# A minibinder on a PadR-family regulator

The surface our binder covered belonged to a transcription regulator with a PadR N-terminal domain. It combined a helical face, where tyrosine, proline and methionine lay near a glutamate, with neighbouring strands and a loop that carried arginine and lysine.

The target sequence was: MATSTQMLKGILDGCLLAVIARGETYGYEMIEKLEQYGFHMISEGSIYPVLMRMQKDGLVTTVTKASPSGPKRKYYSITELGTERLEDFEEKWNDLSKAVNTLFHKQ

The starting binder, 72 residues long, was: GLSPEEIKATYEDFINAAHELIEERLGRGESAREALARAVREAARRIPDPRLAARLARRFNRSHKDYYLPNQ

Predicted starting complex, target first:
């Protein structure tokens, strides 16, 4: 319960950046995409503060577009700084996951 | 009536508007509690259906207020 949520909080910004890097997207679409990868603990209260922080830090930019079906939506696109941060995250995650898996297998 | 997808988009617009309004009010020196309460009311006024507006405001408060009012 709390352990899975706490682990997700530590990697959520990298996961969101990865989704955004694949193309312009919006919040609920990010949740749907992450759920397709097996992230079942994603909630609106989890992602929007992270997105706001990433925008403030210059990792993403936003545009607001009118939807043909009604209300406006805020779309996110990754910046050059965001791409650099994502590449660093991927490298660090690779190193960490290898170390953890080695520990669990005791090889 | 709005479709389920239109309700989802309306709520996402509400979330974005509320966070922007909160940050503006914090930047002007308002307390987090005052900024949150006023921003949520203002975002809710932008929704024509008052029952939907009240529902989305309650949902926002349940899901997002701890970011601004920790230890509450």
């Amino acid at each position: 319960m709390a352990t899975s949520t706490q682990m997700l909080k530590g990697i959520l910004d990298g996961c969101l950046l990865a989704v955004i890097a694949r193309g312009e997207t919006y919040g609920y679409e990010m949740i749907e995409k992450l759920e397709q990868y097996g992230f079942h603990m994603i909630s609106e209260g989890s992602i929007y503060p992270v997105l706001m922080r990433m925008q403030k830090d210059g990792l993403v930019t936003t545009v607001t577009k009118a939807s043909p079906s009604g209300p406006k939506r805020k779309y996110y696109s990754i910046t050059e700084l965001g791409t650099e941060r994502l590449e660093d995250f991927e490298e660090k995650w690779n190193d960490l996951s290898k170390a953890v898996n080695t520990l669990f297998h005791k090889q | 009536g709005l479709s389920p997808e239109e309700i989802k988009a309306t709520y996402e617009d509400f979330i974005n508007a509320a966070h922007e309004l909160i940050e503006e009010r914090l930047g002007r020196g308002e307390s987090a509690r005052e900024a949150l309460a006023r921003a949520v009311r203002e975002a809710a006024r932008r929704i024509p259906d008052p029952r939907l507006a009240a529902r989305l405001a309650r949902r926002f408060n349940r899901s997002h207020k701890d970011y601004y009012l920790p230890n509450q």

The binder met this surface with its first and third helices. Each mutant was compared with the parent sequence, meaning the best design up to that point. Every structure and effect you will meet here came from computation, and none from experiment.

## E20S

Predicted binding after E20S was about the same. On the binder's first helix, Glu20 had only grazed the target's Lys74, and serine only grazed its Met52. This position apparently contributed little, and the parent sequence stayed.

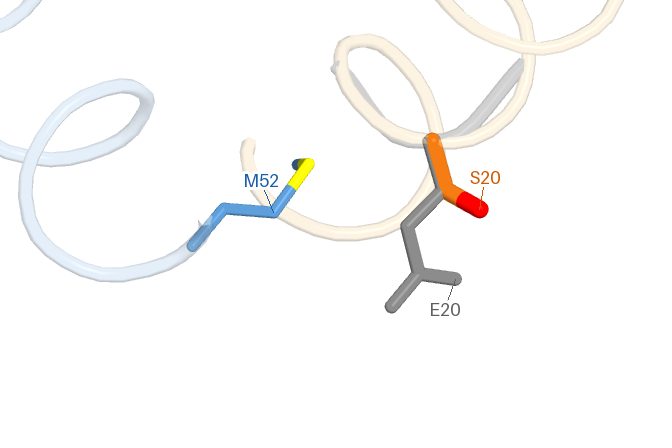
E20S near the target's Met52, with the old binder laid onto the new pose, the old side chain gray, the new one orange and target residues blue. In every panel, a dashed line is a polar contact in that particular model; only those that persist from model to model count as bonds in the text.

## E12Q

Under E12Q, modelled binding was far worse. Consider what Glu12 had been doing on the first helix. It hydrogen-bonded to the backbone of the target's Gly27 and Tyr28 and to Tyr48, packed against both tyrosines, and formed a salt bridge with Arg73. Glutamine has nearly the same shape but no charge, and the mutant could not be placed reliably. That pointed to the carboxylate, and Glu12 stayed.

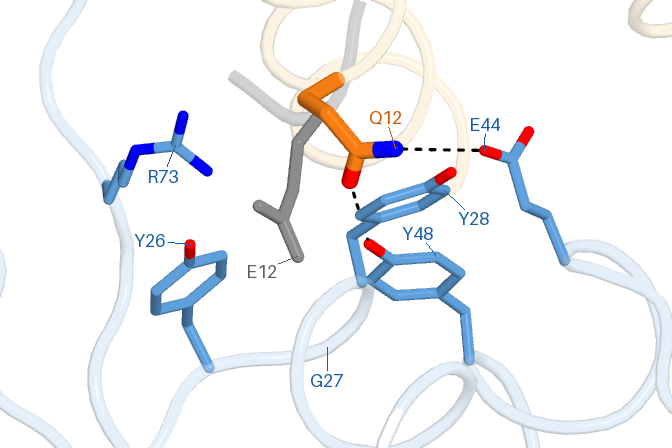
E12Q with the target's Gly27, Tyr28, Tyr48 and Arg73.

## I15V, E23N and R59Y

For the mutant combining I15V, E23N and R59Y, predicted affinity declined. The binder's Ile15 had rested on the target's Tyr48 and Glu23 on Met52, while Arg59, on the third helix, paired with the target's Glu44. Shorter side chains or the missing charge could have been responsible, but without a trustworthy pose we could not say which. All were dropped.

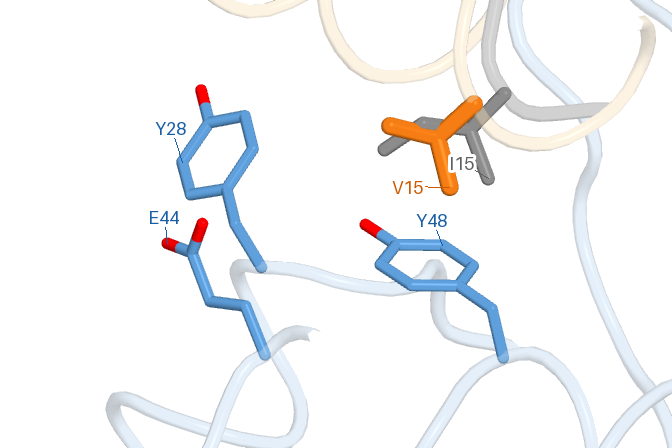
I15V with the target's Tyr28, Glu44 and Tyr48.

## N16D, E20M and R59E

Binding after N16D, E20M and R59E together was predicted to be far weaker. The binder's Asn16 had leaned on the target's Lys74, which Glu20 just brushed. Reversing the charge at binder position 59 plausibly turned attraction to the target's Glu44 into repulsion. However, the pose was uncertain and no substitution was isolated, so that remained a suspicion. The mutant was discarded.

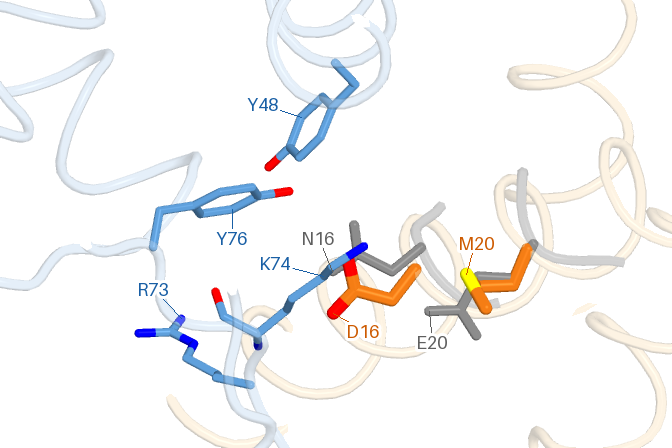
N16D and E20M, laid onto the earlier pose, with the target's Tyr48, Arg73, Lys74 and Tyr76.

## E12R

Under E12R, computed binding was far worse, and no dependable pose emerged. Arginine would bring a bulky positive group up to the target's Arg73, and would offer hydrogen-bond donors where the target's backbone presumably needed an acceptor. The parent sequence stood.

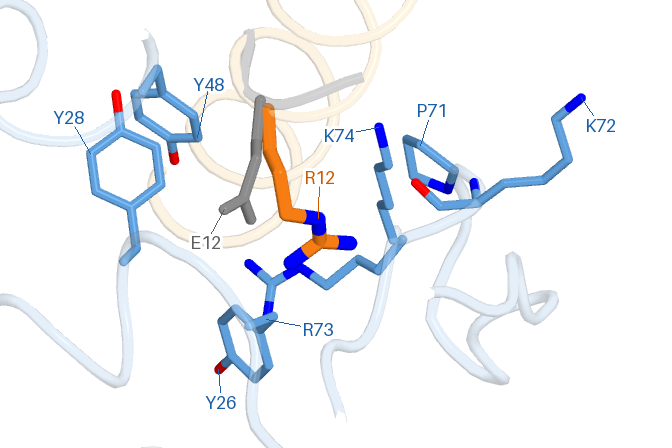
E12R, laid onto the earlier pose, with the target's Tyr28, Tyr48 and Arg73.

## D13Q

For the D13Q mutant, predicted affinity held roughly steady. Asp13, on the first helix, had scarcely reached the target's Lys72, whereas the longer glutamine hydrogen-bonded to its backbone. The binder's Ile15 also gained packing on the target's Glu44, but Glu12 lost its bond to the Tyr28 backbone. These changes may have cancelled, and the substitution was not kept.

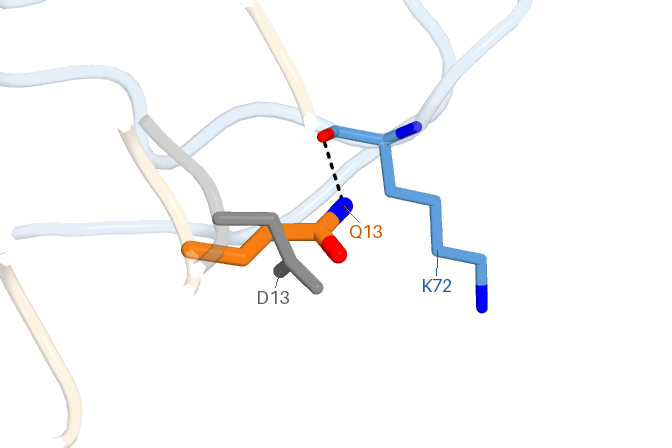
D13Q beside the target's Lys72.

## E12T

Modelled binding after E12T was far weaker, again with no reliable pose. Threonine is short and neutral, so it probably could neither reach the target's backbone nor pair with its Arg73. Glutamine, arginine and threonine all lacked the negative charge, and Glu12 remained.

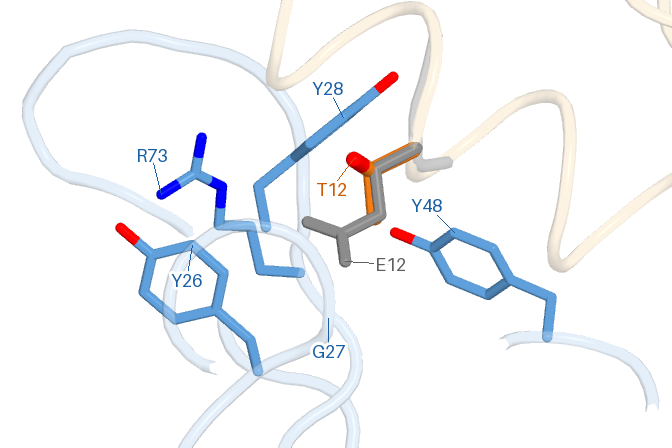
E12T, laid onto the earlier pose, with the target's Gly27, Tyr28, Tyr48 and Arg73.

## S63D

Under S63D, predicted binding was better. Ser63, on the third helix, had lightly brushed the target's Glu44 and Gly45. Aspartate put a negative charge near Glu44, which hardly explained a gain. Changes nearby may have outweighed it: the binder's His64 gained a hydrogen bond to Glu44 and Asn16 settled on the target's Tyr48, although Tyr11 and His19 lost some packing. This mutant became the parent sequence.

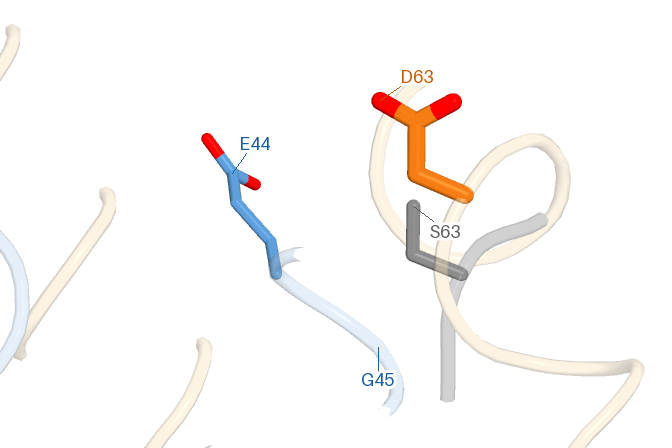
S63D beside the target's Glu44 and Gly45.

## K8Q

For the K8Q mutant, computed affinity improved. Lys8, on the first helix, had packed on the target's Tyr28 and formed a salt bridge with its Glu32. Glutamine gave up that bridge but kept Tyr28, and it both packed on and hydrogen-bonded to the target's Arg73. The binder's Ala9 also packed on that arginine, while Glu5 lost its salt bridge to it. A neutral amide probably suited this positive neighbourhood better than lysine, and K8Q was carried forward.

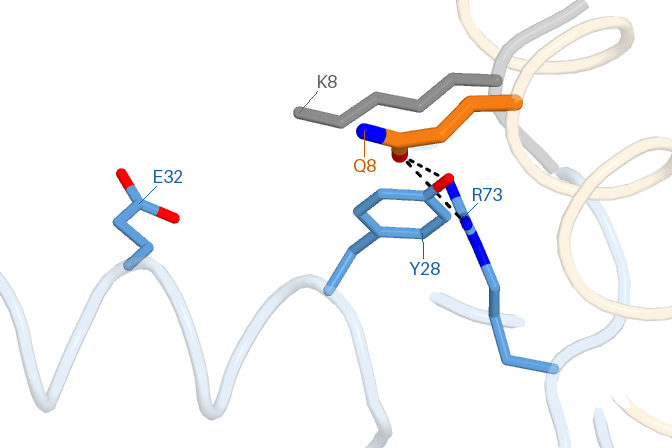
K8Q with the target's Tyr28, Glu32 and Arg73.

## H19L

Predicted binding after H19L was essentially unchanged. His19, on the first helix, had lain against the target's Pro49 and Met52, and leucine extended that contact to Tyr48. The binder's His64 meanwhile traded packing on the target's Glu44 for Pro49. Leucine fitted this nonpolar patch without a clear benefit, so the parent sequence stayed.

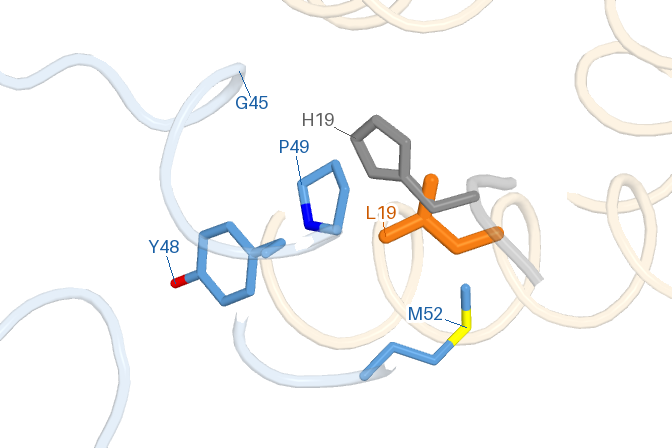
H19L against the target's Tyr48, Pro49 and Met52.

## E5V

Under E5V, modelled binding was worse. Glu5, at the start of the first helix, had packed on Ser69 in the target's loop, and valine packed on Pro71 instead. The contacts did not explain the loss, though removing an acid near the target's Arg73 may have mattered. Glu5 was retained.

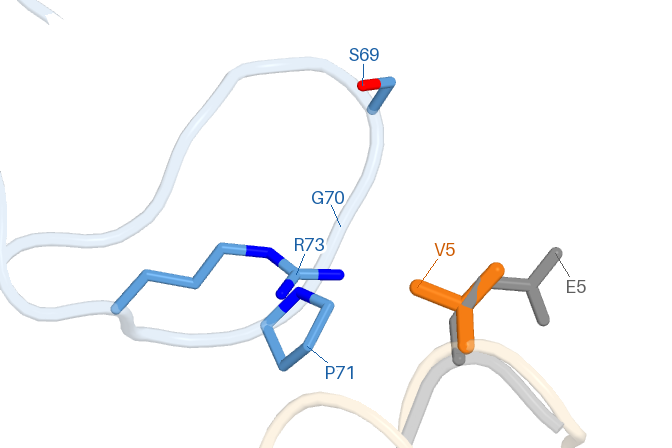
E5V with the target's Ser69, Pro71 and Arg73.

## H19L, D63S and H64F

For the mutant carrying H19L, D63S and H64F, predicted affinity improved. The binder's Leu19 again covered the target's Tyr48, Pro49 and Met52. Restoring Ser63 replaced the like-charge pairing with a hydrogen bond to the target's Glu44, and the binder's Tyr11 bonded there too. Phe64 gave up histidine's hydrogen bond to Glu44 but spread its packing from Glu44 and Gly45 onto Tyr48 and Pro49.

Fuller nonpolar coverage beside a better-satisfied glutamate was a reasonable explanation. H19L alone had made little difference, but no single substitution could be credited. All three entered the parent sequence.

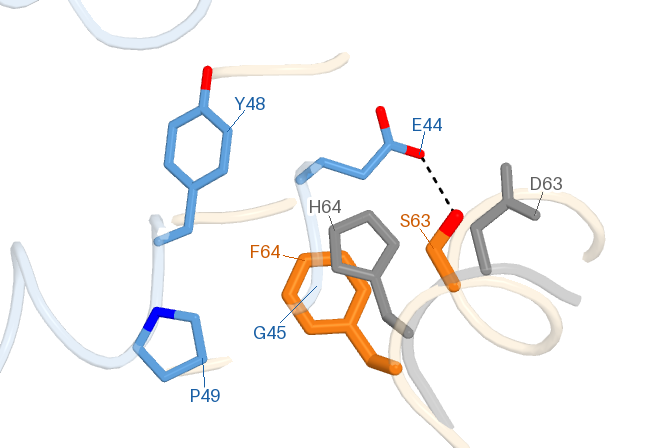
H64F and D63S with the target's Glu44, Gly45, Tyr48 and Pro49.

## E5R, Q8H and R59K

Binding after E5R, Q8H and R59K was computed to be far weaker. The binder's Arg5 only skimmed the target's Pro71, where glutamate had packed, and brought positive charge toward Arg73. His8 kept the target's Tyr28 but lost the hydrogen bond to Arg73. Lys59 hardly reached the target's Glu44, and the binder's Tyr11 and Ser63 lost their bonds to it. Any of these might have contributed, and the set was dropped.

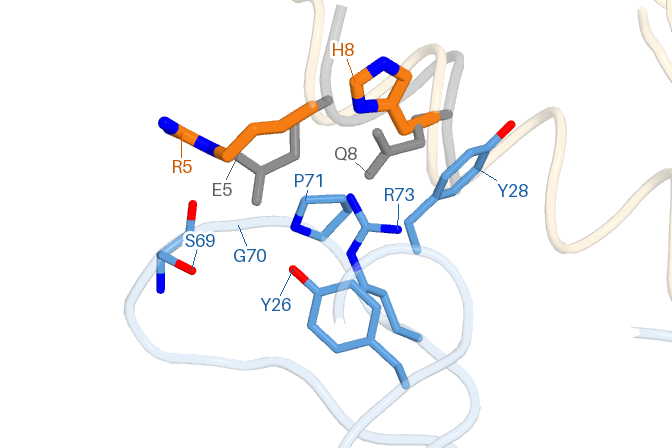
E5R and Q8H with the target's Tyr28, Pro71 and Arg73.

## E5T, Q8W and I15L

Under E5T, Q8W and I15L, predicted binding was far worse. The binder's Thr5 still packed on the target's Pro71, and Leu15 touched its Glu44 as well as Tyr48. Trp8 lay on the target's Tyr28 without bonding to Arg73, while Ala9 lost its packing on Arg73 and Glu12 its bond to the Tyr28 backbone. The bulky ring may have disturbed this corner, but its effect could not be separated from the others. None was kept.

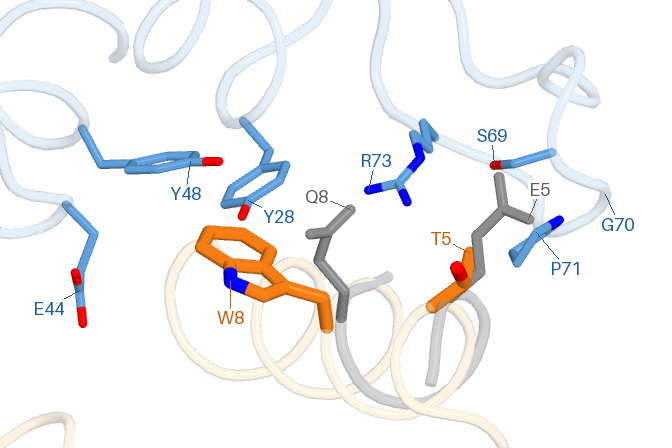
Q8W and E5T with the target's Tyr28, Pro71 and Arg73.

## N16Q, L19Y and E23M

For the mutant with N16Q, L19Y and E23M, modelled affinity fell sharply. The binder's Gln16 reached further than asparagine, packing on the target's Met52 and hydrogen-bonding to Lys74. Yet Tyr19 held only Met52, giving up Tyr48 and Pro49, and Met23 lost the contact that Glu23 had made with Met52. The binder's Gln8 also released the target's Arg73. The losses seemingly outweighed the gains, and the parent sequence stood.

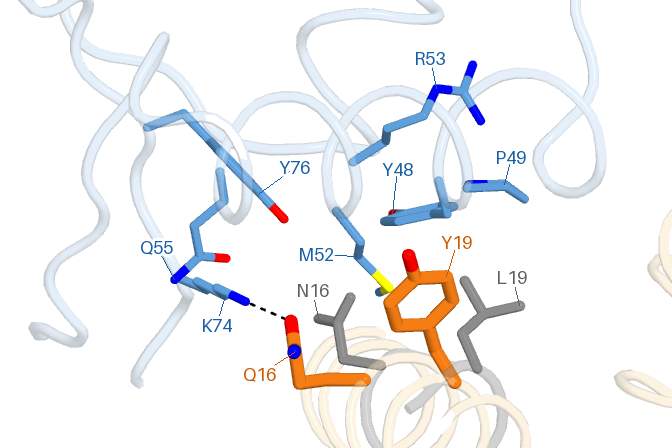
N16Q and L19Y with the target's Tyr48, Pro49, Met52 and Lys74.

## S63G

Predicted binding after S63G was weaker. Without a side chain, binder position 63 lost its packing and hydrogen bond to the target's Glu44 and merely brushed Gly45. The binder's Gln8 and Tyr11 lost hydrogen bonds too. Since aspartate had also served here, glycine's tendency to loosen a helix may have mattered more than the missing hydroxyl. Ser63 stayed.

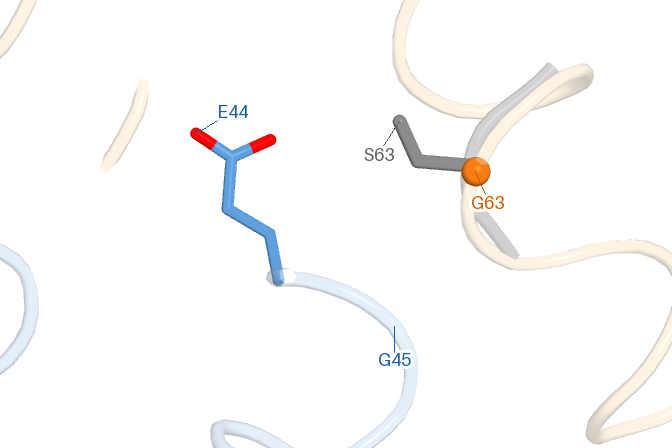
S63G beside the target's Glu44 and Gly45.

## R59K

Under R59K alone, computed binding was largely unaffected. Notice that the salt bridge to the target's Glu44 disappeared, along with the bonds from the binder's Tyr11 and Ser63. The contacts did not explain such tolerance, though lysine preserved the charge. The result suggested that the earlier loss with E5R, Q8H and R59K came mainly from positions 5 and 8. Arg59 remained.

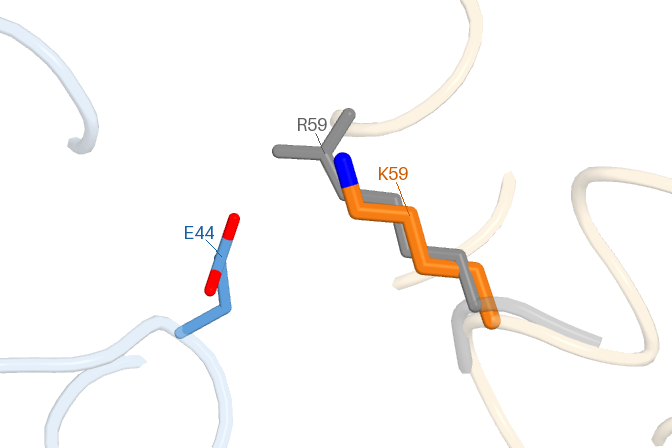
R59K near the target's Glu44.

## L56F

For the L56F mutant, predicted affinity improved. Neither leucine nor phenylalanine at this third-helix position kept any lasting contact with the target, and the binder's Glu12 even lost its bond to the target's Tyr28 backbone. Better packing within the binder was a possible cause, but the interface offered no explanation. The mutant became the parent sequence.

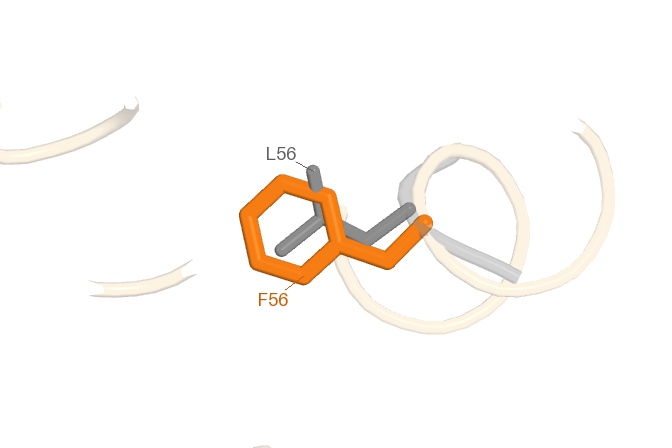
L56F, with no target residue close enough to be drawn.

## L36I

Modelled binding after L36I was far weaker. Position 36, on the binder's second helix, stayed clear of the target with either residue. Even so, the binder's Glu12 lost its bond to the target's Gly27 backbone, Glu5 left Pro71, and Gln8 switched its hydrogen bond from Arg73 to Glu44. Isoleucine branches close to the backbone and may have shifted how the helices sat together. Leu36 stayed.

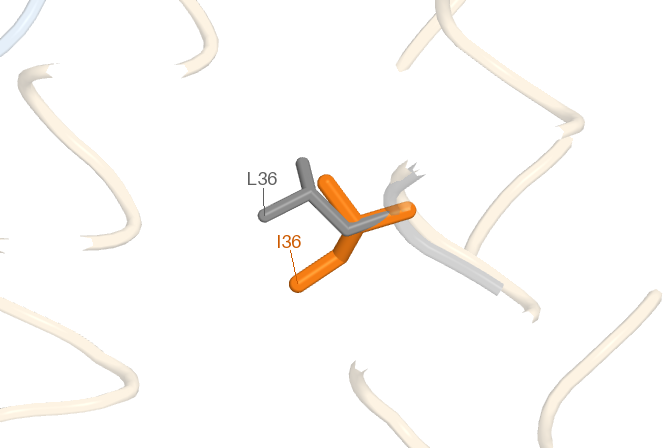
L36I, with the old binder laid onto the new pose and no target residue close enough to be drawn.

## What this target asked of a binder

The best design overall carried K8Q, H19L, L56F and H64F, with position 63 back at serine. Its interface was modelled with confidence, and its predicted binding was far better than that of the starting binder.

Its sequence was: GLSPEEIQATYEDFINAALELIEERLGRGESAREALARAVREAARRIPDPRLAARFARRFNRSFKDYYLPNQ

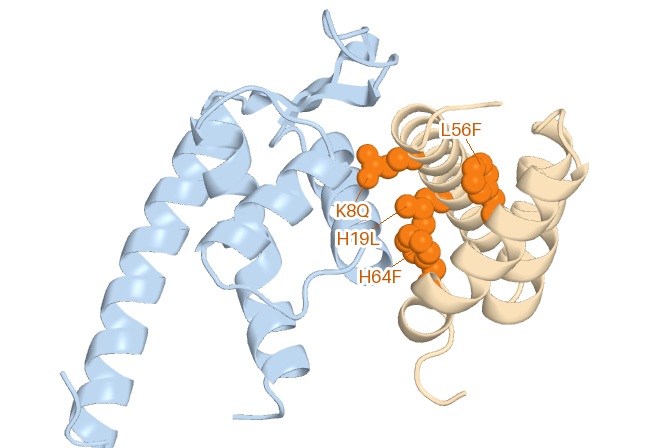
The final complex, with the target pale blue, the binder pale orange and side chains that differ from the start as orange spheres.

Above all, the predictions favored glutamate at binder position 12, joining the target's Gly27 backbone, Tyr48 and Arg73. Around it, they favored a neutral amide at 8 and an acid at 5, with Ala9 packed against the target's Pro71 and Arg73.

Across the target's Tyr48, Pro49 and Met52, the favored design laid the nonpolar side chains of Ile15, Leu19 and Phe64, flanked by Glu23 and Tyr67. It met the target's Glu44 with hydroxyls from Tyr11 and Ser63 and a positive charge at 59, where lysine did about as well as arginine. Binder positions 13 and 20 tolerated the substitutions tried singly.

The predictions argued against replacing Glu12, and against valine at 5 or glycine at 63. Less directly, they discouraged positive charge near the target's Arg73 and rings at binder position 8. Residues away from the interface counted too, with phenylalanine favored over leucine at 56 and leucine strongly favored over isoleucine at 36.